The target is a DUF1428 domain-containing protein from Alphaproteobacteria, and the sequence used may be one domain of it. Its binding site combines helices, loops and a strand, with hydrophobic side chains lying among charged ones.

Target sequence: MAFIDITVIPVRTADKAAYLEHSTLTTALFKAHGAVSVTETWGADVPEGKLTDFRRAVALQEGETVAVGWITWPDRATRDAGWEALMQDERMADVAPPFDGKRMIYGGFDLLSEV

The binder was a 126-residue nanobody, numbered sequentially along the chain rather than by an antibody scheme.

Starting sequence: QVQLVESGGGLVQAGGSLRLSCAASGRSVDEYDMGWFRQAPGKEREIVGAILYLGNRTYYADSVRGRVTISRDYAQNTVYLQMNSLKPEDTAVYYCAAGTRKRYSIVRLLRGENYWGQGTQVTVSS

The two are predicted to dock like this:
Amino acid sequence: MAFIDITVIPVRTADKAAYLEHSTLTTALFKAHGAVSVTETWGADVPEGKLTDFRRAVALQEGETVAVGWITWPDRATRDAGWEALMQDERMADVAPPFDGKRMIYGGFDLLSEV
Amino acid sequence: QVQLVESGGGLVQAGGSLRLSCAASGRSVDEYDMGWFRQAPGKEREIVGAILYLGNRTYYADSVRGRVTISRDYAQNTVYLQMNSLKPEDTAVYYCAAGTRKRYSIVRLLRGENYWGQGTQVTVSS
Repeated sequence: MAFIDITVIPVRTADKAAYLEHSTLTTALFKAHGAVSVTETWGADVPEGKLTDFRRAVALQEGETVAVGWITWPDRATRDAGWEALMQDERMADVAPPFDGKRMIYGGFDLLSEV
Repeated sequence: QVQLVESGGGLVQAGGSLRLSCAASGRSVDEYDMGWFRQAPGKEREIVGAILYLGNRTYYADSVRGRVTISRDYAQNTVYLQMNSLKPEDTAVYYCAAGTRKRYSIVRLLRGENYWGQGTQVTVSS
């Protein structure tokens, strides 16, 4: 059963290129540790909701947009082992996030259905 | 820049539990990768576990996996190490560490690129 890691990140619009460079590097490392794919998206139509929305979820600031990404893993066990290995990977030692990590939202999800 | 003070150590029976505290000042614990290390007599300092800045992702050494939990309390600016099912082999001085750079891994913590506390003694009797 596939397992999905999802991030919701406030990123300064001026930093879009830096975010893509960071994502390209981290994607290579996720895949080296067993991820099937990594998808990154950039907020294009992110409306305000009635009670909550993506903007409020990450305390979005002026000059920022929401980037949503996900990592597809073949199963939970591969995902858990992959992250443990990544946390010890020397190639990650110099990778710094080009965004405010305190406002990043992260979670792991079981694939419920895919048509 | 960040000052770290460990507390909560002491003598405990095997099978018992203990919660260590690492109180930070000068800077917030939410700005760092935070780690717990230990050093037994005659041995090198080894990582016990870590809680990373990004996503509060945790790492635990195999020797303690399933028996320890690391958490942060932002209001008290403190990191905790909850240790359960303690063994005599857990006897050591326990150190809190704050990584000098924010990363996705424990590599820099392992290299010792950290601000360190002074340590707190844990002794587990049989």

All structures here were modeled, so every effect on binding is a prediction, not a measurement. Each mutant was made from, and compared with, the working design, meaning the best one up to that point.

## Mutant 1

Y104V + R111N, both in CDR3, ranked lower than the starting design, which was kept. Binder Y104 had hydrogen-bonded to target H22 and packed against it, M92, V95 and P97. Valine reached only M92, probably being too short for this hydrophobic patch. The neutral asparagine also gave up the salt bridge to target E90, so either change could have been responsible.

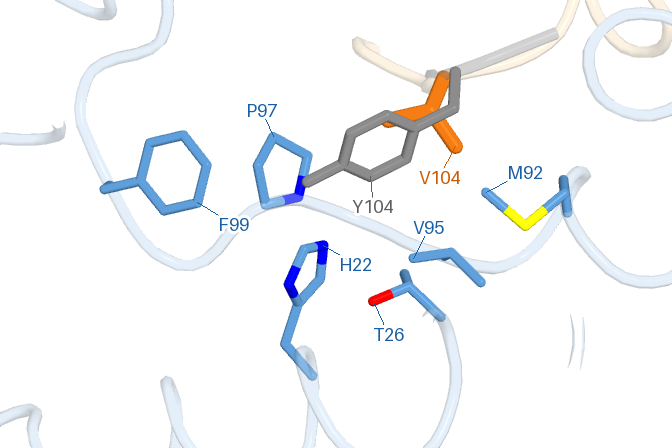
Y104V beside target H22, M92, V95 and P97, with the old side chain gray, the new one orange and target residues blue. In every panel, a dashed line is a polar contact in that particular model; the text counts only contacts that most of the models share.

## Mutant 2

T58R + I106Y scored far below the starting design and was dropped. CDR2 position 58 only grazed target M87 with either residue. In CDR3, tyrosine kept isoleucine's backbone hydrogen bond to M87 and added packing there. Binder D30 lost its salt bridge to target K102, and binder Y59 left target Q88, but the contacts hardly explain so large a fall.

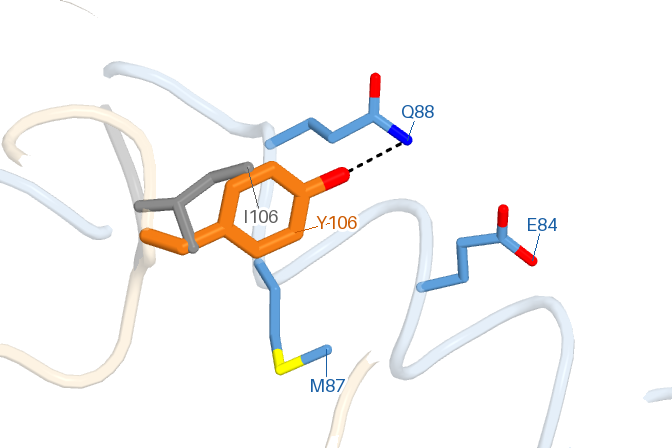
I106Y with target E84, M87 and Q88.

## Mutant 3

G55M + Y104I outperformed the starting design in silico and became the working design. In CDR2, glycine had scarcely reached target M104. Methionine packed against target W83, M104 and Y106, plausibly covering exposed hydrophobic surface, and its backbone hydrogen-bonded to Y106. Isoleucine lost tyrosine's contacts with target H22 but, unlike the earlier valine, held M92, V95 and P97. Neither change was tested alone.

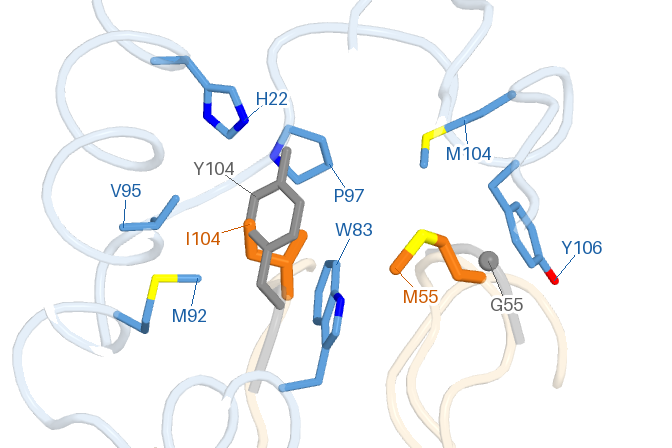
Y104I and G55M among target H22, W83, M92, V95, P97, M104 and Y106.

## Mutant 4

S105D + L110P was a much poorer predicted binder and was discarded. Binder S105 had sat against target M87 and M92, while binder L110 skimmed target Q88. The mutant could not be placed reliably on the target. A charge between two methionines, or a proline constraining the CDR3 backbone, may have been the cause.

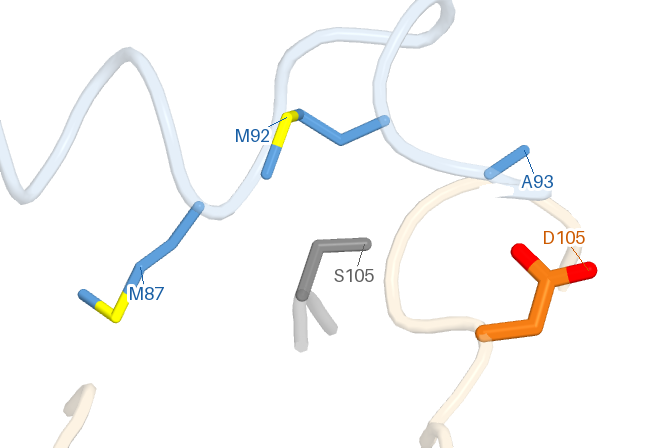
S105D, laid onto the earlier design's pose, with target M87, M92 and A93.

## Mutant 5

With L52M alone, predicted affinity was higher, and the change was carried forward. This CDR2 position packed against target M87 both before and after, so the contacts do not explain the gain. The longer, more flexible methionine may simply have fitted that surface better.

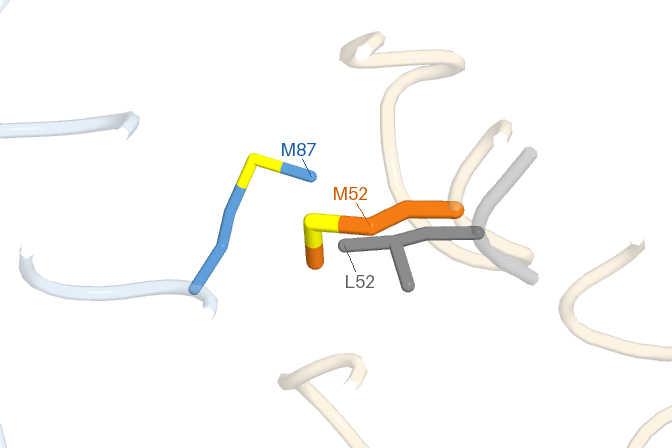
L52M next to target M87.

## Mutant 6

L54P + R111Y ranked far lower than the working design and was not kept. Binder L54 had rested on target G101 and M104, and binder R111 had paired with target E90. No dependable model of the complex emerged. Proline may have distorted CDR2, and tyrosine could not replace the charge pair.

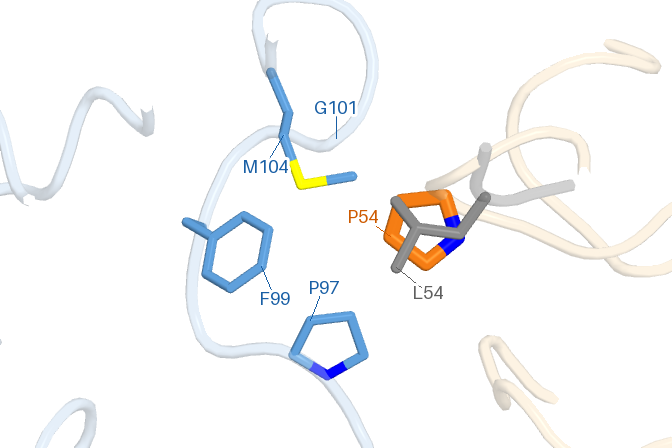
L54P with target P97, F99, G101 and M104.

## Mutant 7

On its own, Y53L greatly underperformed in silico, so tyrosine stayed. This CDR2 residue had packed on target G101 and hydrogen-bonded to its backbone, whereas leucine made no lasting contact. Binder E31 also lost its salt bridge to target K102, and binder I104 its backbone hydrogen bond to target V95. The ring and hydroxyl seemed to steady more than their immediate surroundings.

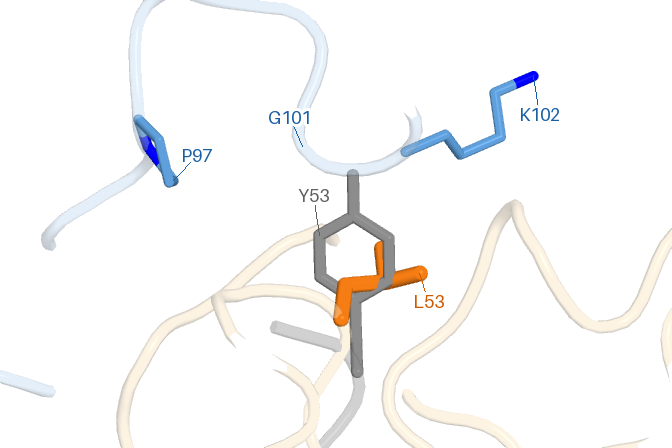
Y53L near target P97, G101 and K102.

## Mutant 8

N56Q scored about level with the working design and was not adopted. The longer amide in CDR2 turned a glancing contact with target Y106 into packing, while binder Y53 lost its hydrogen bond to the backbone of target G101. The two effects may have canceled.

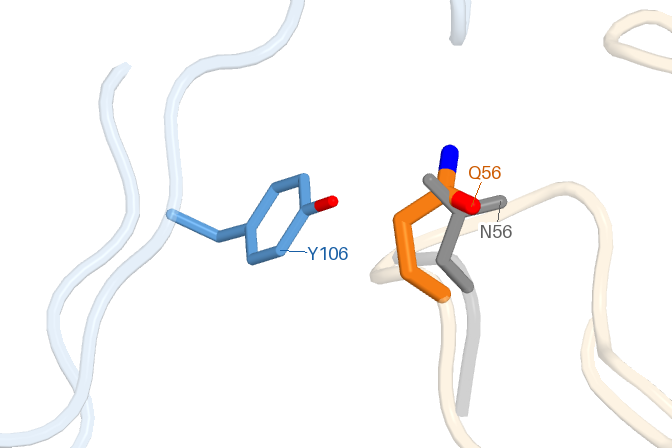
N56Q beside target Y106.

## Mutant 9

For Y53N + R111S, predicted affinity was far lower, and both changes were dropped. Neither short polar residue stayed in touch with the target, so the tyrosine's hold on target G101 and the salt bridge to target E90 disappeared. As with Y53L, binder E31 parted from target K102, suggesting that removing the tyrosine accounted for at least part of the damage.

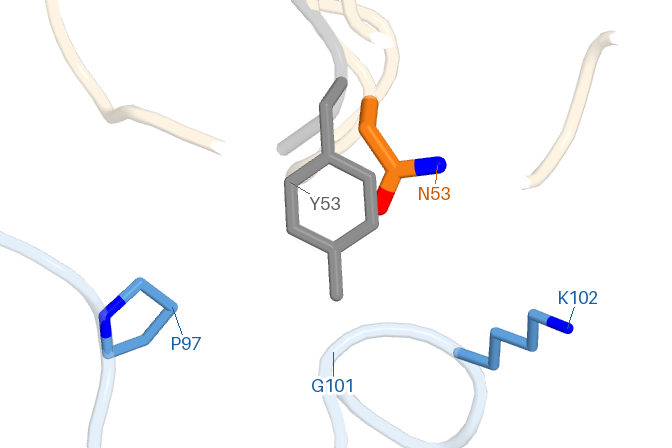
Y53N near target P97, G101 and K102.

## Mutant 10

Y53R + I106Y + V107E scored far below the working design and was set aside. No trustworthy binding position was found. Binder Y53 had contacted target G101, binder I106 target M87 and Q88, and binder V107 target Q88, D89, E90 and A93. Besides removing the tyrosine, the mutant put a glutamate where two acidic target residues might repel it.

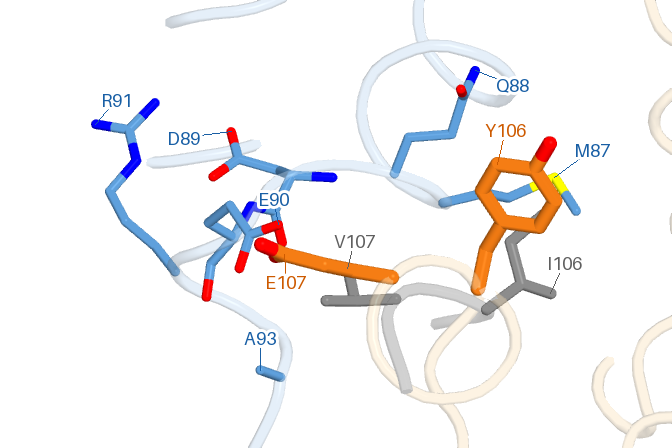
V107E and I106Y, laid onto the earlier design's pose, with target M87, Q88, D89, E90, R91 and A93.

## Mutant 11

E31N + R57T + L110Y made a much poorer predicted binder, leaving the working design unchanged. In CDR1, asparagine reduced the salt bridge with target K102 to a hydrogen bond. In CDR2, threonine removed a positive charge near target R79 and kept packing on target M87, but no longer reached W83. Tyrosine lost leucine's faint contact with target Q88. Any relief from repulsion was apparently outweighed.

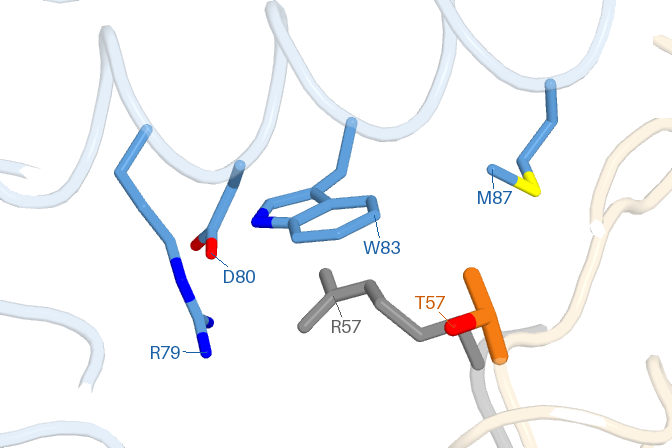
R57T with target R79, D80, W83 and M87.

## Mutant 12

S28D + L54I ranked higher and became the working design. In CDR1, serine had made no stable contact, while aspartate formed a salt bridge with target K102. Isoleucine kept leucine's packing on target M104 and exchanged G101 for F99. Either the charge pair or the new hydrophobic fit may have helped, even though binder Y53 lost its hydrogen bond and binder I104 its packing on target V95.

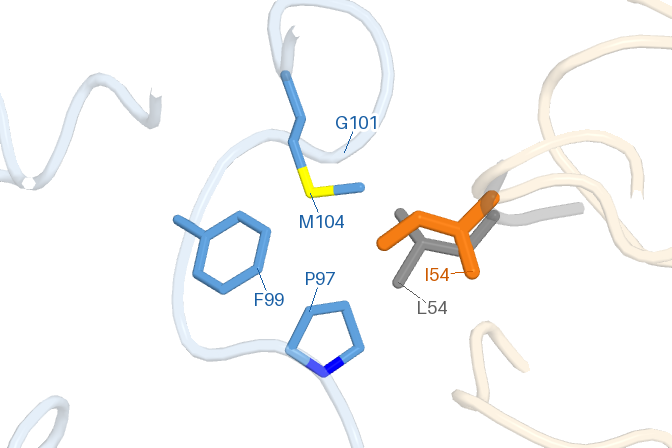
L54I with target P97, F99, G101 and M104.

## Mutant 13

T100K + K102R, both in CDR3, underperformed in silico and was rejected. Position 100 stayed clear of the target, and arginine, much like lysine, only brushed the loop around target A96 and P97. Binder D28 and E31 both lost salt bridges to target K102, which may have mattered more than the contacts regained by binder Y53 and I104.

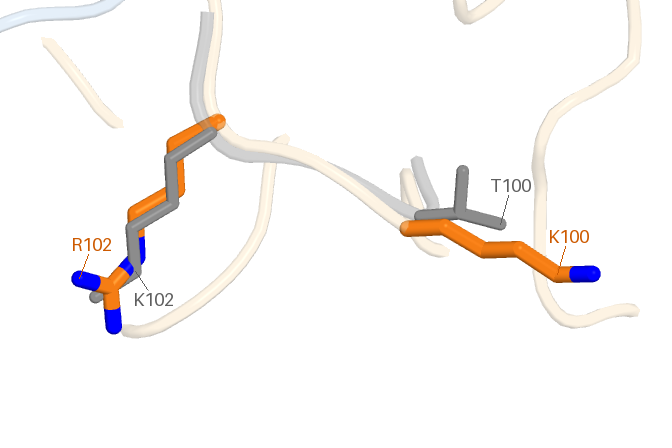
K102R and T100K, with no target residue close enough to be drawn.

## Mutant 14

Predicted affinity was much lower with R57E + K102E + S105L, and none was retained. The mutant had no credible bound model. Glutamate at 57 might have suited target R79, but replaced an arginine that packed on target W83 and M87, while binder K102 had made little contact. Leucine may have been too bulky where serine had nestled against target M87 and M92 and hydrogen-bonded to the M92 backbone.

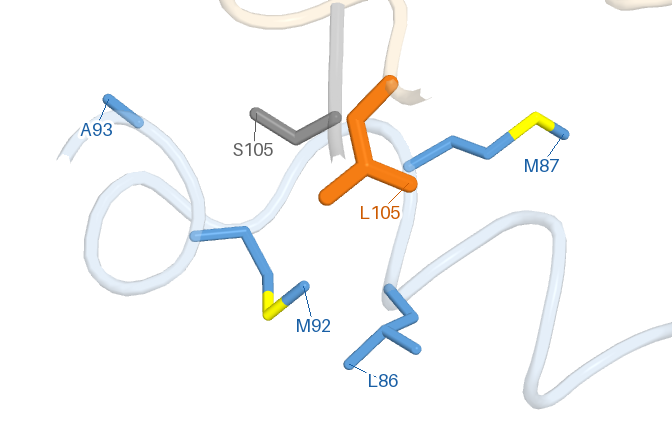
S105L with target L86, M87, M92 and A93.

## Mutant 15

Y53R + L110I ranked far lower and was discarded. Arginine lost tyrosine's packing on target G101, and isoleucine lost the slight touch on target Q88. Binder D28 also separated from target K102, and binder I54 from target F99. The tyrosine had already lacked its hydrogen bond in this working design, hinting that the ring itself mattered.

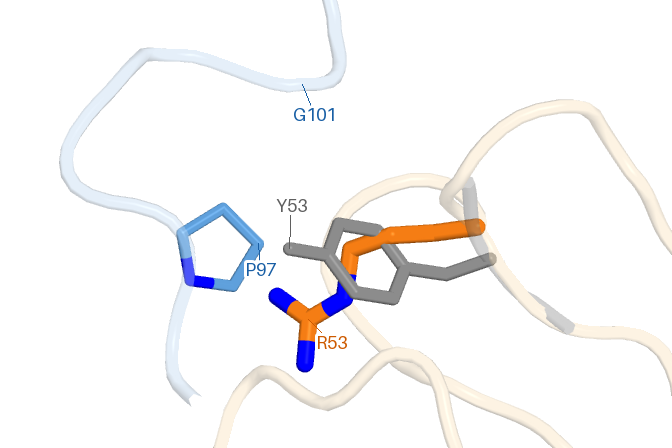
Y53R near target P97 and G101.

## Mutant 16

R57Y + K102R + V107I scored below the working design and was not kept. Tyrosine replaced the like-charge approach to target R79 with hydrogen bonds to R79 and D5, and packed on target W83 and Y106 while leaving M87. However, binder R102 came close to the positive target K102, and isoleucine lost valine's packing on target D89 and E90. These costs may have hidden any benefit at 57.

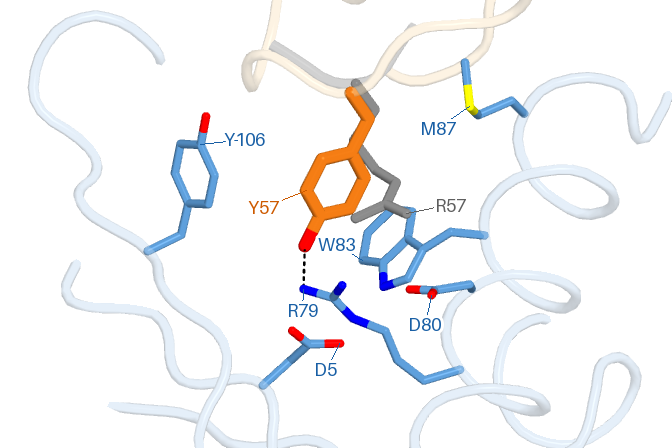
R57Y with target D5, R79, D80, W83, M87 and Y106.

## Mutant 17

N56D + Y59Q + R111K was a poorer predicted binder, so the working design stood. Aspartate lost the hydrogen bond that asparagine now made to target Y106. In CDR2, glutamine hydrogen-bonded to target Q88 and the E84 backbone but gave up tyrosine's packing on M87. Lysine preserved the salt bridge to target E90. The new polar contacts apparently did not make up for the losses.

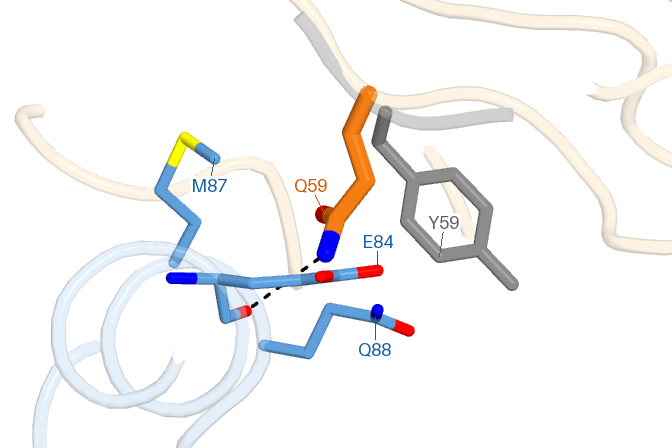
Y59Q with target E84, M87 and Q88.

## Mutant 18

D33S + R101P + K102R outperformed the working design in silico and replaced it. Neither position 33 in CDR1 nor 101 in CDR3 contacted the target steadily, before or after. Arginine hydrogen-bonded to the backbone of target P97, which lysine had only grazed, and binder Y53 gained packing on P97. Because K102R had also appeared in two lower-ranked mutants, its new bond may have depended on the accompanying changes reshaping the loops.

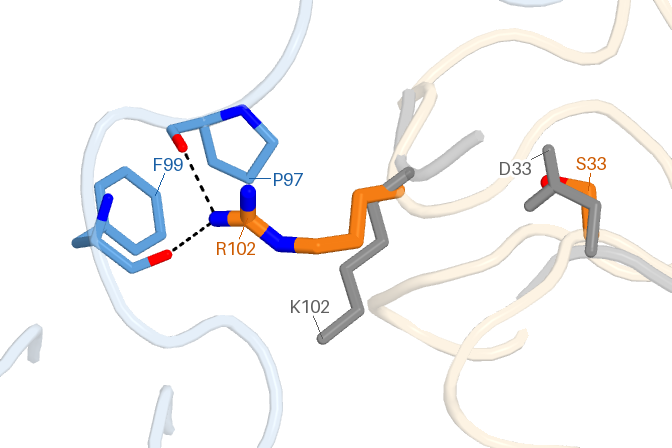
K102R and D33S with target P97 and F99.

## The final design and the target's preferences

Mutant 18 was the best design overall, with a confidently modeled interface and far higher predicted affinity than the start. It carried S28D + D33S + L52M + L54I + G55M + R101P + K102R + Y104I.

Final sequence: QVQLVESGGGLVQAGGSLRLSCAASGRDVDEYSMGWFRQAPGKEREIVGAIMYIMNRTYYADSVRGRVTISRDYAQNTVYLQMNSLKPEDTAVYYCAAGTPRRISIVRLLRGENYWGQGTQVTVSS

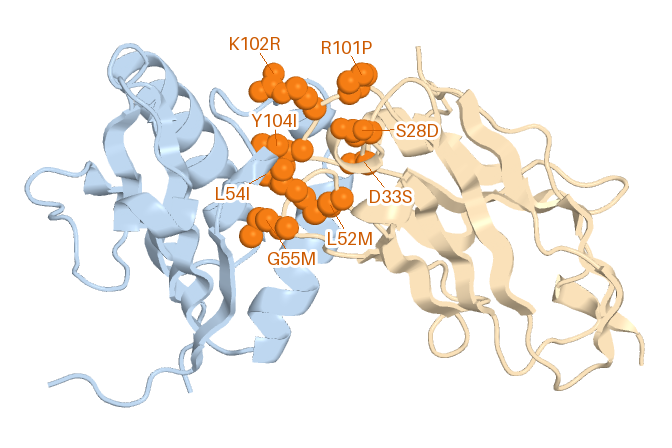
The final complex, with the target pale blue, the binder pale orange and side chains that differ from the start as orange spheres.

The predictions favored a hydrophobic center. Binder M52, I54 and M55 together covered target W83, M87, M104 and Y106, and binder I104 lay against target M92 and P97. Binder Y53 and Y59 supplied rings against target P97 and M87, respectively. In CDR3, a small S105 and branched I106 and V107 followed the target from M87 to A93, with hydrogen bonds to its backbone from 105 and 106.

Around that center, the models favored complementary charges: acidic CDR1 residues facing target K102 (binder D30 in the final model), and binder R65, R108 and R111 paired with target E84, D94 and E90, respectively. Binder R102 added a hydrogen bond to the target backbone.

The clearest thing to avoid was replacing binder Y53, since every mutant that did so ranked far lower. The predictions also went against mutants with a charged or bulky residue at 105, tyrosine at 106, glutamate at 107, proline at 54 or 110, or no positive charge at 111. Even replacing binder R57, despite its nearness to target R79, never came with a gain. Apart from Y53, these cautions rest on combined changes and are less certain.